Mutating a nanobody against a Colwellia NTF2 family protein

The surface this nanobody covers is built largely from strands rich in aromatic side chains and arginine, bordered by a stretch of helix and several polar loops. It belongs to a nuclear transport factor 2 (NTF2) family protein from an unclassified Colwellia. Every structure and binding effect described here is inferred by computation, and none is measured.

Target sequence: MAIYTPNAHVMSGDKKITSDNLAIKKYWTPNKESQWQLISYTVISEELIIEGNMASDIGYYTGDSQYQEGRKREFNGAYVIVWRKIDGVWLIHLDMWNSSK

Starting nanobody: QVQLVESGGGLVQPGGRLRLSCAASGFGFEVLSMQWYRQSPGTERELVAAIDDEEGSTDYGDSVKGRFTISRDNAKTTVYLEMNSLKPEDTATYYCSAETPFTNYWGRGTQVTVSS

Co-folded model of the target and the binder:
């Protein structure tokens, strides 16, 4: 699993940039109030450009979520990830996505 | 910025009714369902009702089935909770929530108090 740089930015389509590491961690932490469970998640990179210690990665994601133990619903969209290489390790510096709908 | 703003809470006598509204704005991503939760002091938040964003299918907590109805307007910008036959145990803060594939967004809540 890739991890974020210390000063990373997440843009989840809520018209807000989340840059606090604890807030980013909390965003990806499952919570018990969720009624939908993520069943599958697939990423397909369309373009990866690497220049020195930076990389631009764009592509598409698709997945399925299930409501409790019942119906399933497909979701998808496009992403942009900017990677930074810090101390020999590639980390996510910017993580943005938009839903197809 | 995503905003969920609840309104319509208040004080009502047992057997009464209230209509809660949740104005939703600022979404640039897919919402799977809109939901109402409630929480009394010292308890965990519990699901009251859910309505699917696409199909409009509804789901209800056991304690409110037959008494509460969730709905949305045609523009899908406002979610309603019609509460009938209110009981003292329905007293709680009611929260509107929008669930995406990755996380839930929450409103600030509106208080409903059912008391003689």
């Amino acid at each position: 699993m890739a991890i974020y740089t210390p000063n990373a930015h997440v843009m989840s389509g809520d018209k807000k940039i989340t840059s606090d590491n604890l807030a980013i961690k909390k965003y990806w932490t499952p919570n018990k109030e969720s009624q939908w469970q993520l069943i599958s998640y697939t990423v397909i990179s369309e373009e990866l450009i690497i220049e020195g210690n930076m990389a631009s990665d764009i592509g598409y994601y698709t997945g399925d979520s299930q409501y409790q133990e019942g119906r399933k619903r497909e979701f998808n969209g496009a992403y942009v990830i900017v990677w930074r290489k810090i101390d020999g390790v590639w980390l996510i510096h910017l993580d943005m996505w938009n839903s197809s709908k | 910025q995503v905003q969920l703003v609840e309104s319509g809470g208040g004080l009502v006598q047992p057997g009464g009714r209230l209509r809660l509204s949740c104005a939703a704005s600022g979404f640039g991503f897919e919402v799977l369902s809109m939901q109402w939760y409630r929480q009394s002091p010292g308890t965990e938040r519990e699901l009251v009702a859910a309505i699917d964003d696409e199909e409009g299918s509804t789901d209800y907590g056991d304690s409110v089935k037959g008494r509460f109805t969730i709905s949305r307007d045609n523009a899908k910008t406002t979610v309603y909770l019609e509460m009938n036959s209110l009981k003292p145990e329905d007293t709680a803060t009611y929260y509107c929530s929008a669930e995406t594939p990755f996380t839930n967004y929450w409103g600030r809540g509106t208080q409903v108090t059912v008391s003689s």

Residues are numbered sequentially along each chain, without an antibody scheme. All mutations are in the binder, and each variant is built on and compared with the running best.

1. Q: Thr103 in CDR3 rests against target Tyr27. What does p.Thr103Lys do? A: It is predicted to be neutral, so the starting design stays. Lysine still lies against Tyr27, and binder Phe102 adds a contact with target Tyr61. The lysine's hydrocarbon stem probably stands in for threonine.

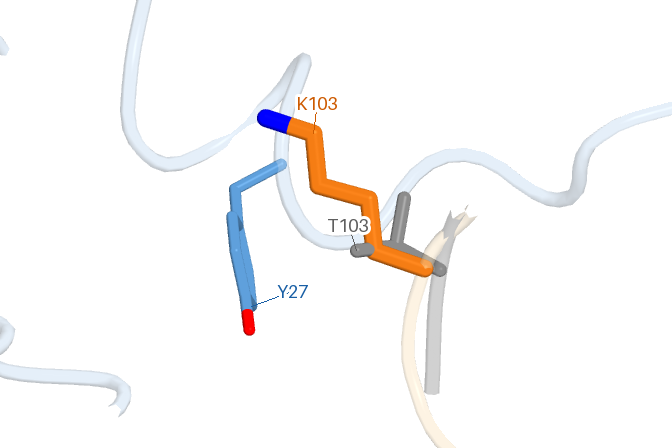
Binder p.Thr103Lys beside target Tyr27, with the old side chain gray, the new one orange and the target blue. In every panel, a dashed line is a polar contact in that particular model; the text counts only contacts that most of the models share.

2. Q: Ser57 in CDR2 only grazes target Arg71. How does p.Ser57Asp fare? A: It ranks lower and is dropped. Aspartate forms a salt bridge with Arg71, but binder Gly28 and Phe29 lose contacts with the target's Gly13–Asp14 loop. Those losses may outweigh the new charge pair.

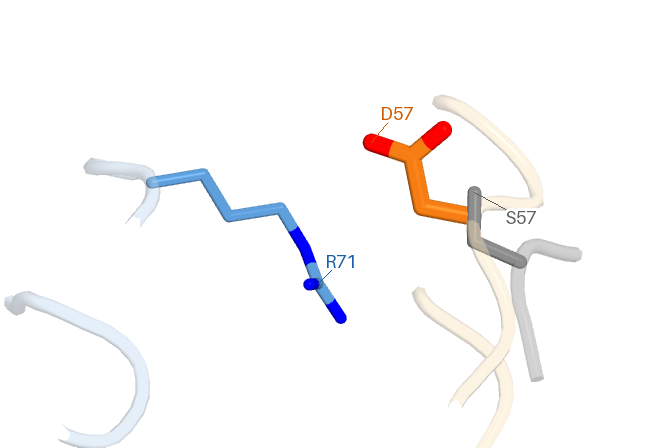
Binder p.Ser57Asp with target Arg71.

3. Q: In CDR1, Gly26 brushes target Gly13 and Asp14, while Leu32 sits against target Trp36 and Arg73. Asn104 in CDR3 hydrogen-bonds to target Ser34. What follows from p.Gly26Ala/p.Leu32Ile/p.Asn104His? A: The modelled interface improves, and this becomes the running best. Ala26 has no steady partner, and Ile32 keeps the packing but loses a backbone hydrogen bond with Arg73. His104 retains Ser34 and adds target Lys26 and Asn31. Elsewhere, packing grows at target Trp36, Arg71 and Trp97 and thins at Gly13 and Asp14. The added contacts may explain the gain, but no single mutation can be credited.

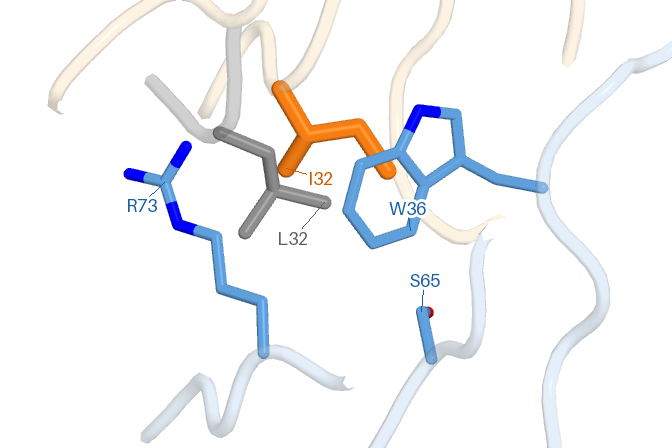
Binder p.Leu32Ile with target Trp36, Ser65 and Arg73.

4. Q: Ile32 now lies against target Trp36 and Arg73. What happens with p.Ile32Trp? A: Computed binding goes down sharply, and isoleucine stays. No reliable bound arrangement emerges, so new contacts cannot be read. The double ring may be too large for this spot.

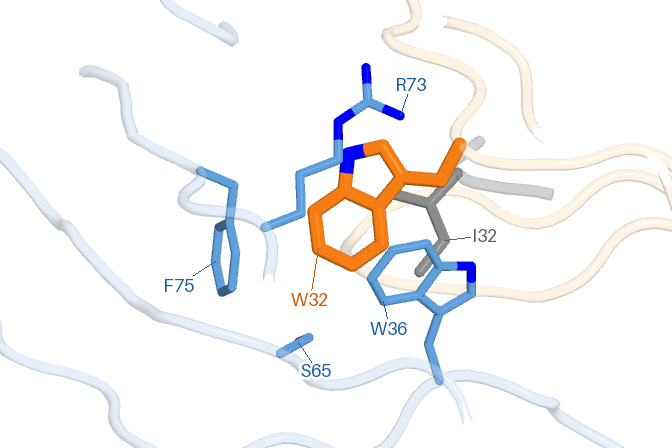
Binder p.Ile32Trp with target Trp36, Ser65, Arg73 and Phe75.

5. Q: Gly28 in CDR1 skims target Ser12 to Asp14 and Trp97. In CDR3, Thr103 hydrogen-bonds to target Lys26 and Thr29 and touches Tyr27, while Tyr105 leans on that lysine. What of p.Gly28Ile/p.Thr103Leu/p.Tyr105Phe? A: The set is predicted to be strongly deleterious and is discarded. The binder's placement becomes uncertain. Losing glycine's flexibility or threonine's hydroxyl could matter, but the effects cannot be separated.

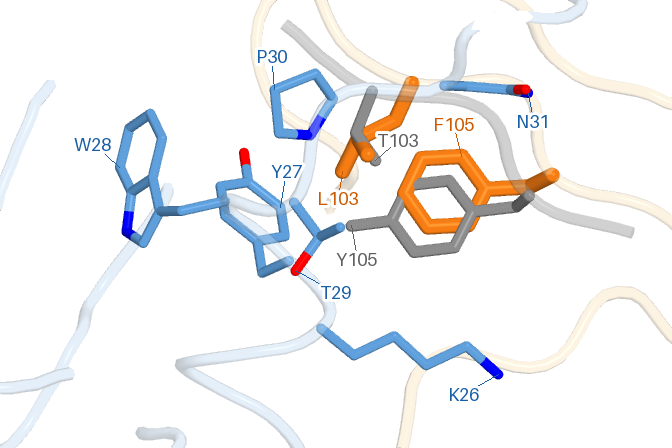
Binder p.Thr103Leu/p.Tyr105Phe with the target stretch from Lys26 to Asn31.

6. Q: Back at Ile32, beside target Trp36 and Arg73, how does p.Ile32Phe do? A: It ranks far lower and is not kept. There is no trustworthy complex to inspect. The ring may be hard to accommodate with CDR1 as it sits in this particular design.

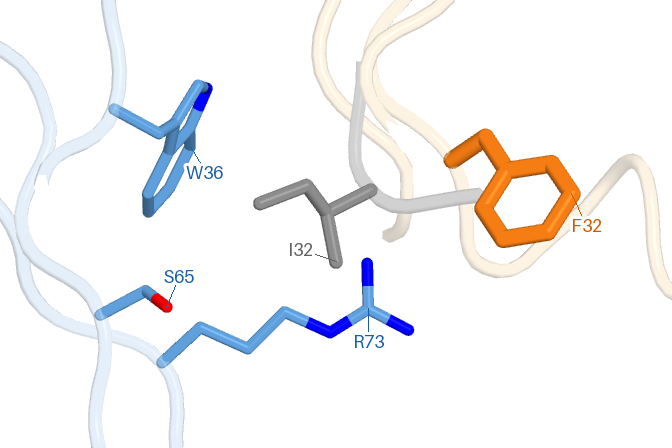
Binder p.Ile32Phe, laid onto the earlier design's pose, with target Trp36, Ser65 and Arg73.

7. Q: Phe27 in CDR1 hardly reaches target Ser12 and Asp14. In CDR2, Ser57 meets target Arg71, and Asp59 both touches and hydrogen-bonds to target Tyr67. What does p.Phe27Tyr/p.Ser57Asn/p.Asp59Lys bring? A: The variant is predicted to bind far worse and is set aside. Its docking is unresolved. Lysine cannot accept a hydrogen bond as aspartate can, which is one possible cause, though either other mutation could contribute.

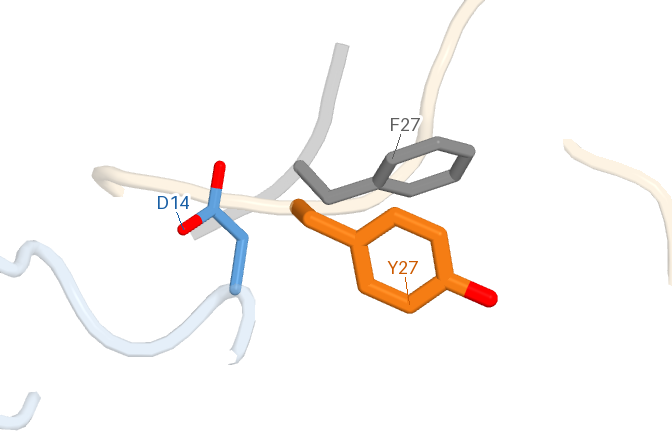
Binder p.Phe27Tyr, laid onto the earlier design's pose, with target Asp14.

8. Q: Glu99 in CDR3 lies along target Ser34 and Trp36 and hydrogen-bonds to the backbone of Gln35 and Trp36. What is the effect of p.Glu99Asp? A: The modelled interface deteriorates severely, so glutamate remains. No dependable binding geometry is found. Aspartate has the same charge but is one methylene shorter, so it probably cannot reach that backbone.

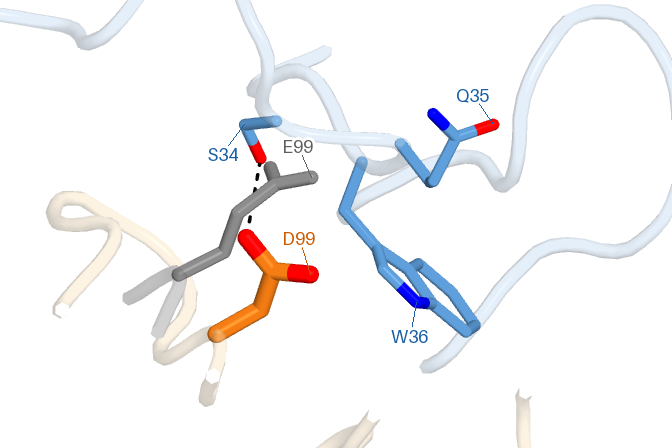
Binder p.Glu99Asp with target Ser34, Gln35 and Trp36.

9. Q: Asp59 rests on target Tyr67 and shares a hydrogen bond with it. Where does p.Asp59Phe rank? A: Far lower, leaving the running best unchanged. The complex is too uncertain to describe. Two aromatic rings could stack in principle, but the result suggests that the polar link matters more here.

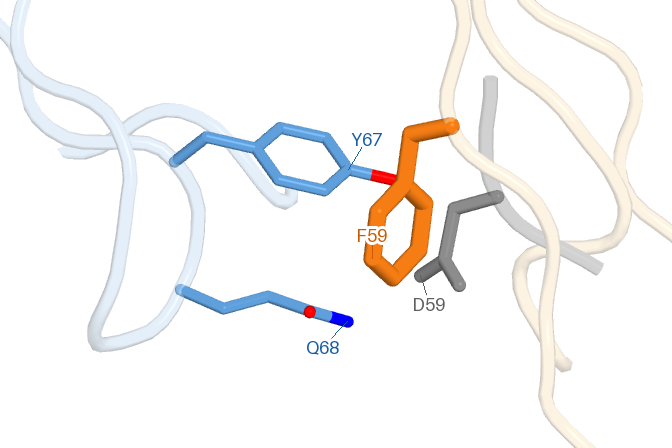
Binder p.Asp59Phe with target Tyr67 and Gln68.

10. Q: Phe29 in CDR1 presses on target Trp97. What comes of p.Phe29Asn? A: Computed binding goes up, and the mutation is carried forward. The binder shifts, with Asn29 making a backbone hydrogen bond with target Ser99 and touching Lys101. Binder Glu30 trades its links to target Arg73 and Ser99 for hydrogen bonds to Trp97 and the Gly13 backbone. Binder Phe102 gains target Tyr61, while binder Arg45 loses a salt bridge with target Glu33. The benefit seems to come from this wider resettling, which a smaller side chain may permit.

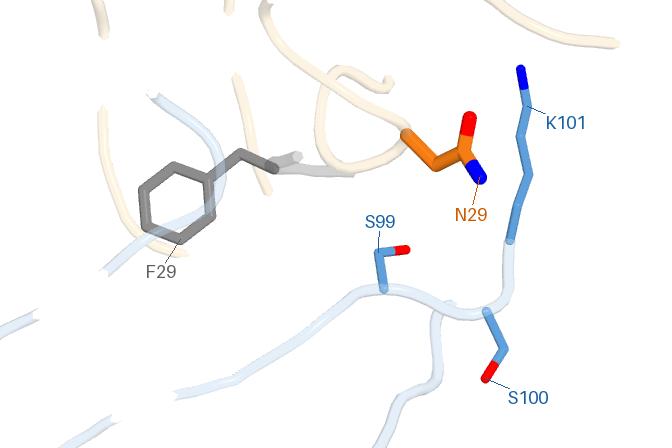
Binder p.Phe29Asn, with the old binder laid onto the new pose, beside target Ser99, Ser100 and Lys101.

11. Q: Ala26 lightly contacts target Gly13 to Lys15, Ser33 in CDR1 touches and hydrogen-bonds to target Trp36, and Glu99 holds the target backbone at Gln35 and Trp36. How does p.Ala26Leu/p.Ser33Asn/p.Glu99Asp turn out? A: It is predicted to be highly deleterious and goes no further. No clear placement survives. Shortening Glu99 may be enough to explain this, given variant 8, so little is learned about the other mutations.

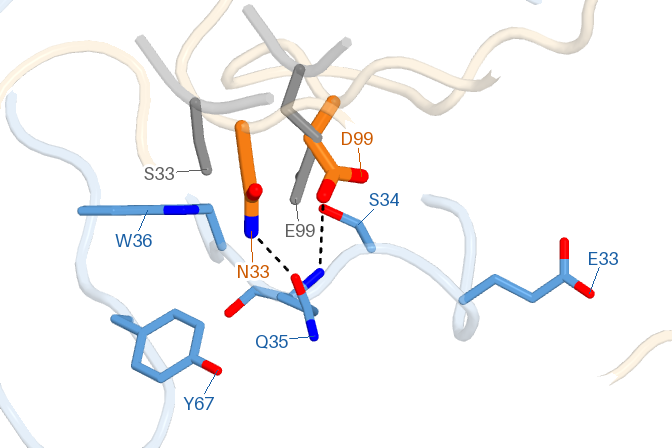
Binder p.Ser33Asn/p.Glu99Asp with target Glu33 to Trp36 and Tyr67.

12. Q: Ser57 sits against target Arg71. What does p.Ser57His change? A: The variant is predicted to bind better and takes over as the running best. His57 keeps the Arg71 contact, and binder Arg45 regains its salt bridge with target Glu33, although packing on target Lys101 and Asn31 is lost. The imidazole ring may offer arginine a broader face than serine does, without adding another acid to CDR2 as aspartate does.

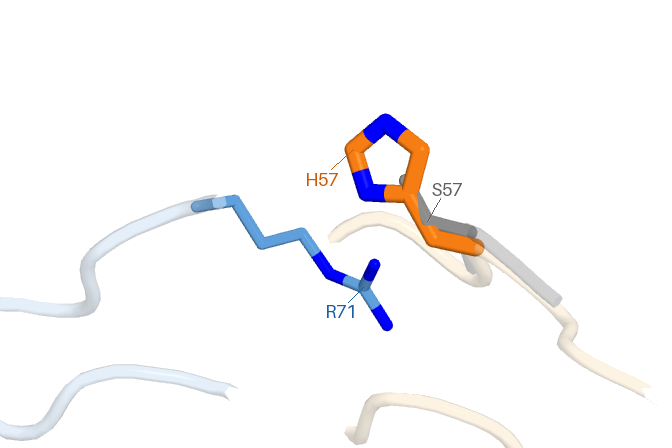
Binder p.Ser57His with target Arg71.

13. Q: With Asn29 and His57 in the binder, Ile32 still contacts target Trp36 and Arg73. What does p.Ile32Phe do now? A: It ranks about the same, and isoleucine is retained. The ring keeps both partners and adds target Ser65 and Phe75, and the backbone bond with Arg73 returns. Binder Gly28 and Asn29 gain hydrogen bonds to the target's Ser12–Gly13 loop, but binder Glu30 loses its own to target Gly13, Tyr27 and Trp97. Gains and losses appear to cancel. The contrast with variant 6 suggests that room for this ring depends on the rest of the binder.

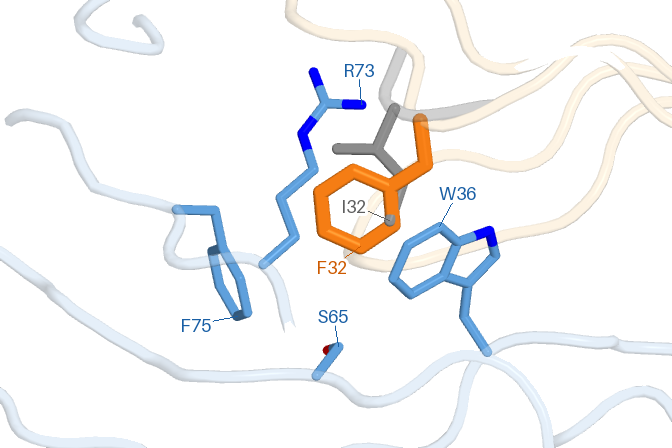
Binder p.Ile32Phe with target Trp36, Ser65, Arg73 and Phe75.

14. Q: Glu54 in CDR2 forms a salt bridge with target Arg73. What about p.Glu54Asp? A: Computed binding is essentially unchanged, and the running best stands. Aspartate keeps the bridge, and binder Asn29 again touches target Lys101. A flexible arginine can probably adjust to a shorter acid, as the backbone facing binder Glu99 may not.

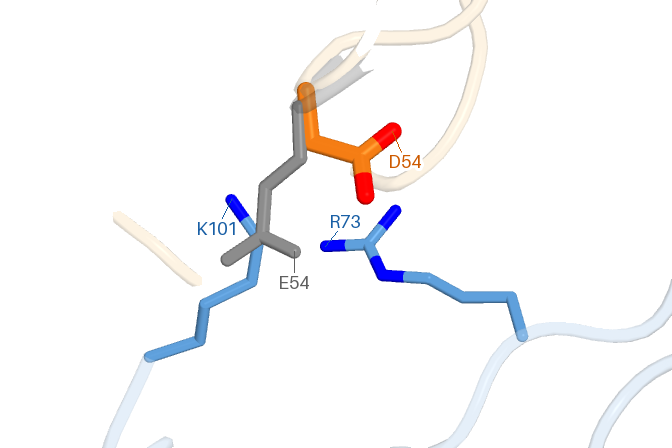
Binder p.Glu54Asp with target Arg73 and Lys101.

15. Q: Asp53 in CDR2 scarcely meets target Arg73, Asp59 bonds to target Tyr67, and Tyr105 now lies on target Asp14. What results from p.Asp53Gln/p.Asp59Phe/p.Tyr105Leu? A: The variant ranks far lower and is abandoned. It yields no credible complex. Variant 9 makes Phe59 the leading suspect, without clearing the other mutations.

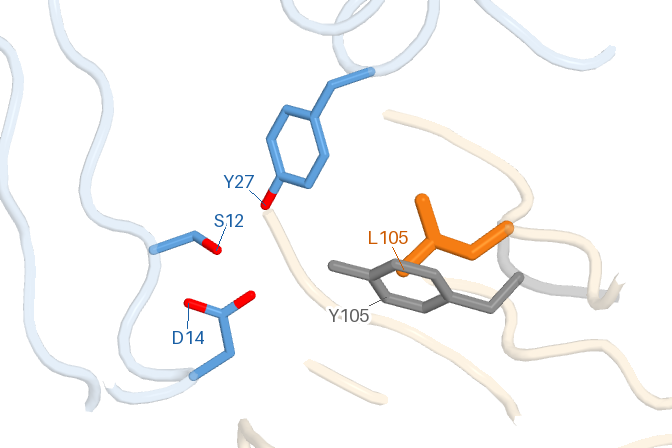
Binder p.Tyr105Leu with target Ser12, Asp14 and Tyr27.

16. Q: Ser33 touches target Trp36 and hydrogen-bonds to it. How does p.Ser33Phe compare? A: The modelled interface deteriorates greatly, and serine is kept. The binder cannot be positioned with confidence. Phenylalanine removes the hydroxyl and probably crowds the tryptophan.

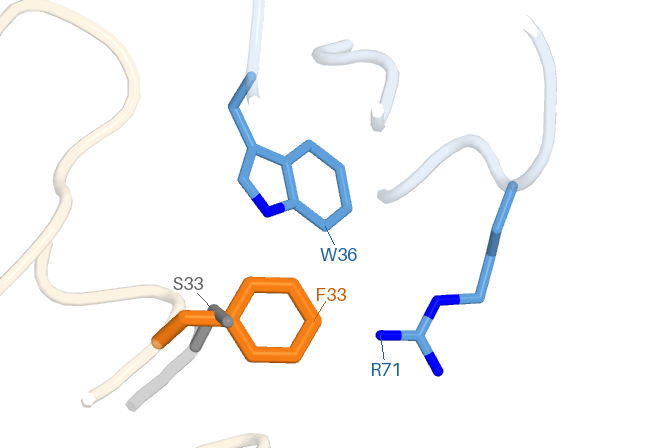
Binder p.Ser33Phe with target Trp36 and Arg71.

The overall best is variant 12, which carries p.Gly26Ala/p.Phe29Asn/p.Leu32Ile/p.Ser57His/p.Asn104His. It ranks far higher than the start, and its interface is predicted with confidence.

Final sequence: QVQLVESGGGLVQPGGRLRLSCAASAFGNEVISMQWYRQSPGTERELVAAIDDEEGHTDYGDSVKGRFTISRDNAKTTVYLEMNSLKPEDTATYYCSAETPFTHYWGRGTQVTVSS

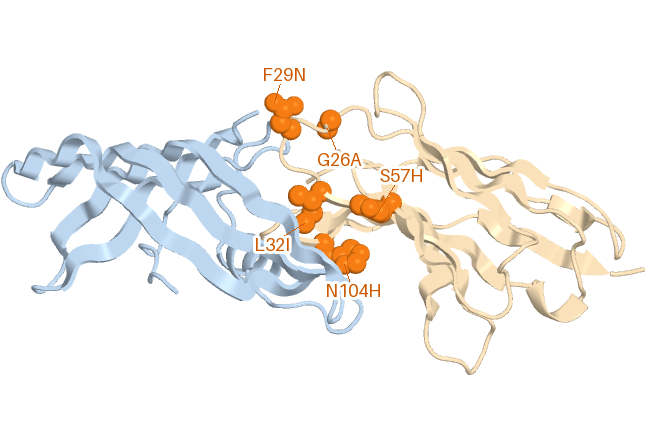
The whole final complex, with the target pale blue, the binder pale orange and the side chains that differ from the start as orange spheres.

What does this target want from a binder? The predictions favor a close fit around target Trp36: a glutamate at binder position 99 long enough to reach the backbone, a small hydrogen-bonding serine at 33, and isoleucine at 32. Binder Phe102, never mutated here, supplies a ring to the target's aromatic cluster of Tyr27, Trp28, Tyr41, Tyr61, Phe75 and Trp97. Binder His104 and the framework residues Tyr37, Arg45, Leu47 and Trp106 cover target Glu33 to Gln35.

In CDR2, the predictions favor aspartate at 59 for target Tyr67 and histidine at 57 for target Arg71, which binder Asp52 also engages. Either acid at 54 suits target Arg73. In CDR1 they prefer asparagine to phenylalanine at 29, with neighbouring Glu30 hydrogen-bonding to the target. They argue against shortening Glu99, placing phenylalanine at 33 or 59, and adding aspartate at 57. Rings at 32 are a risk: tryptophan ranks far lower, and phenylalanine is at best neutral, depending on the surrounding design.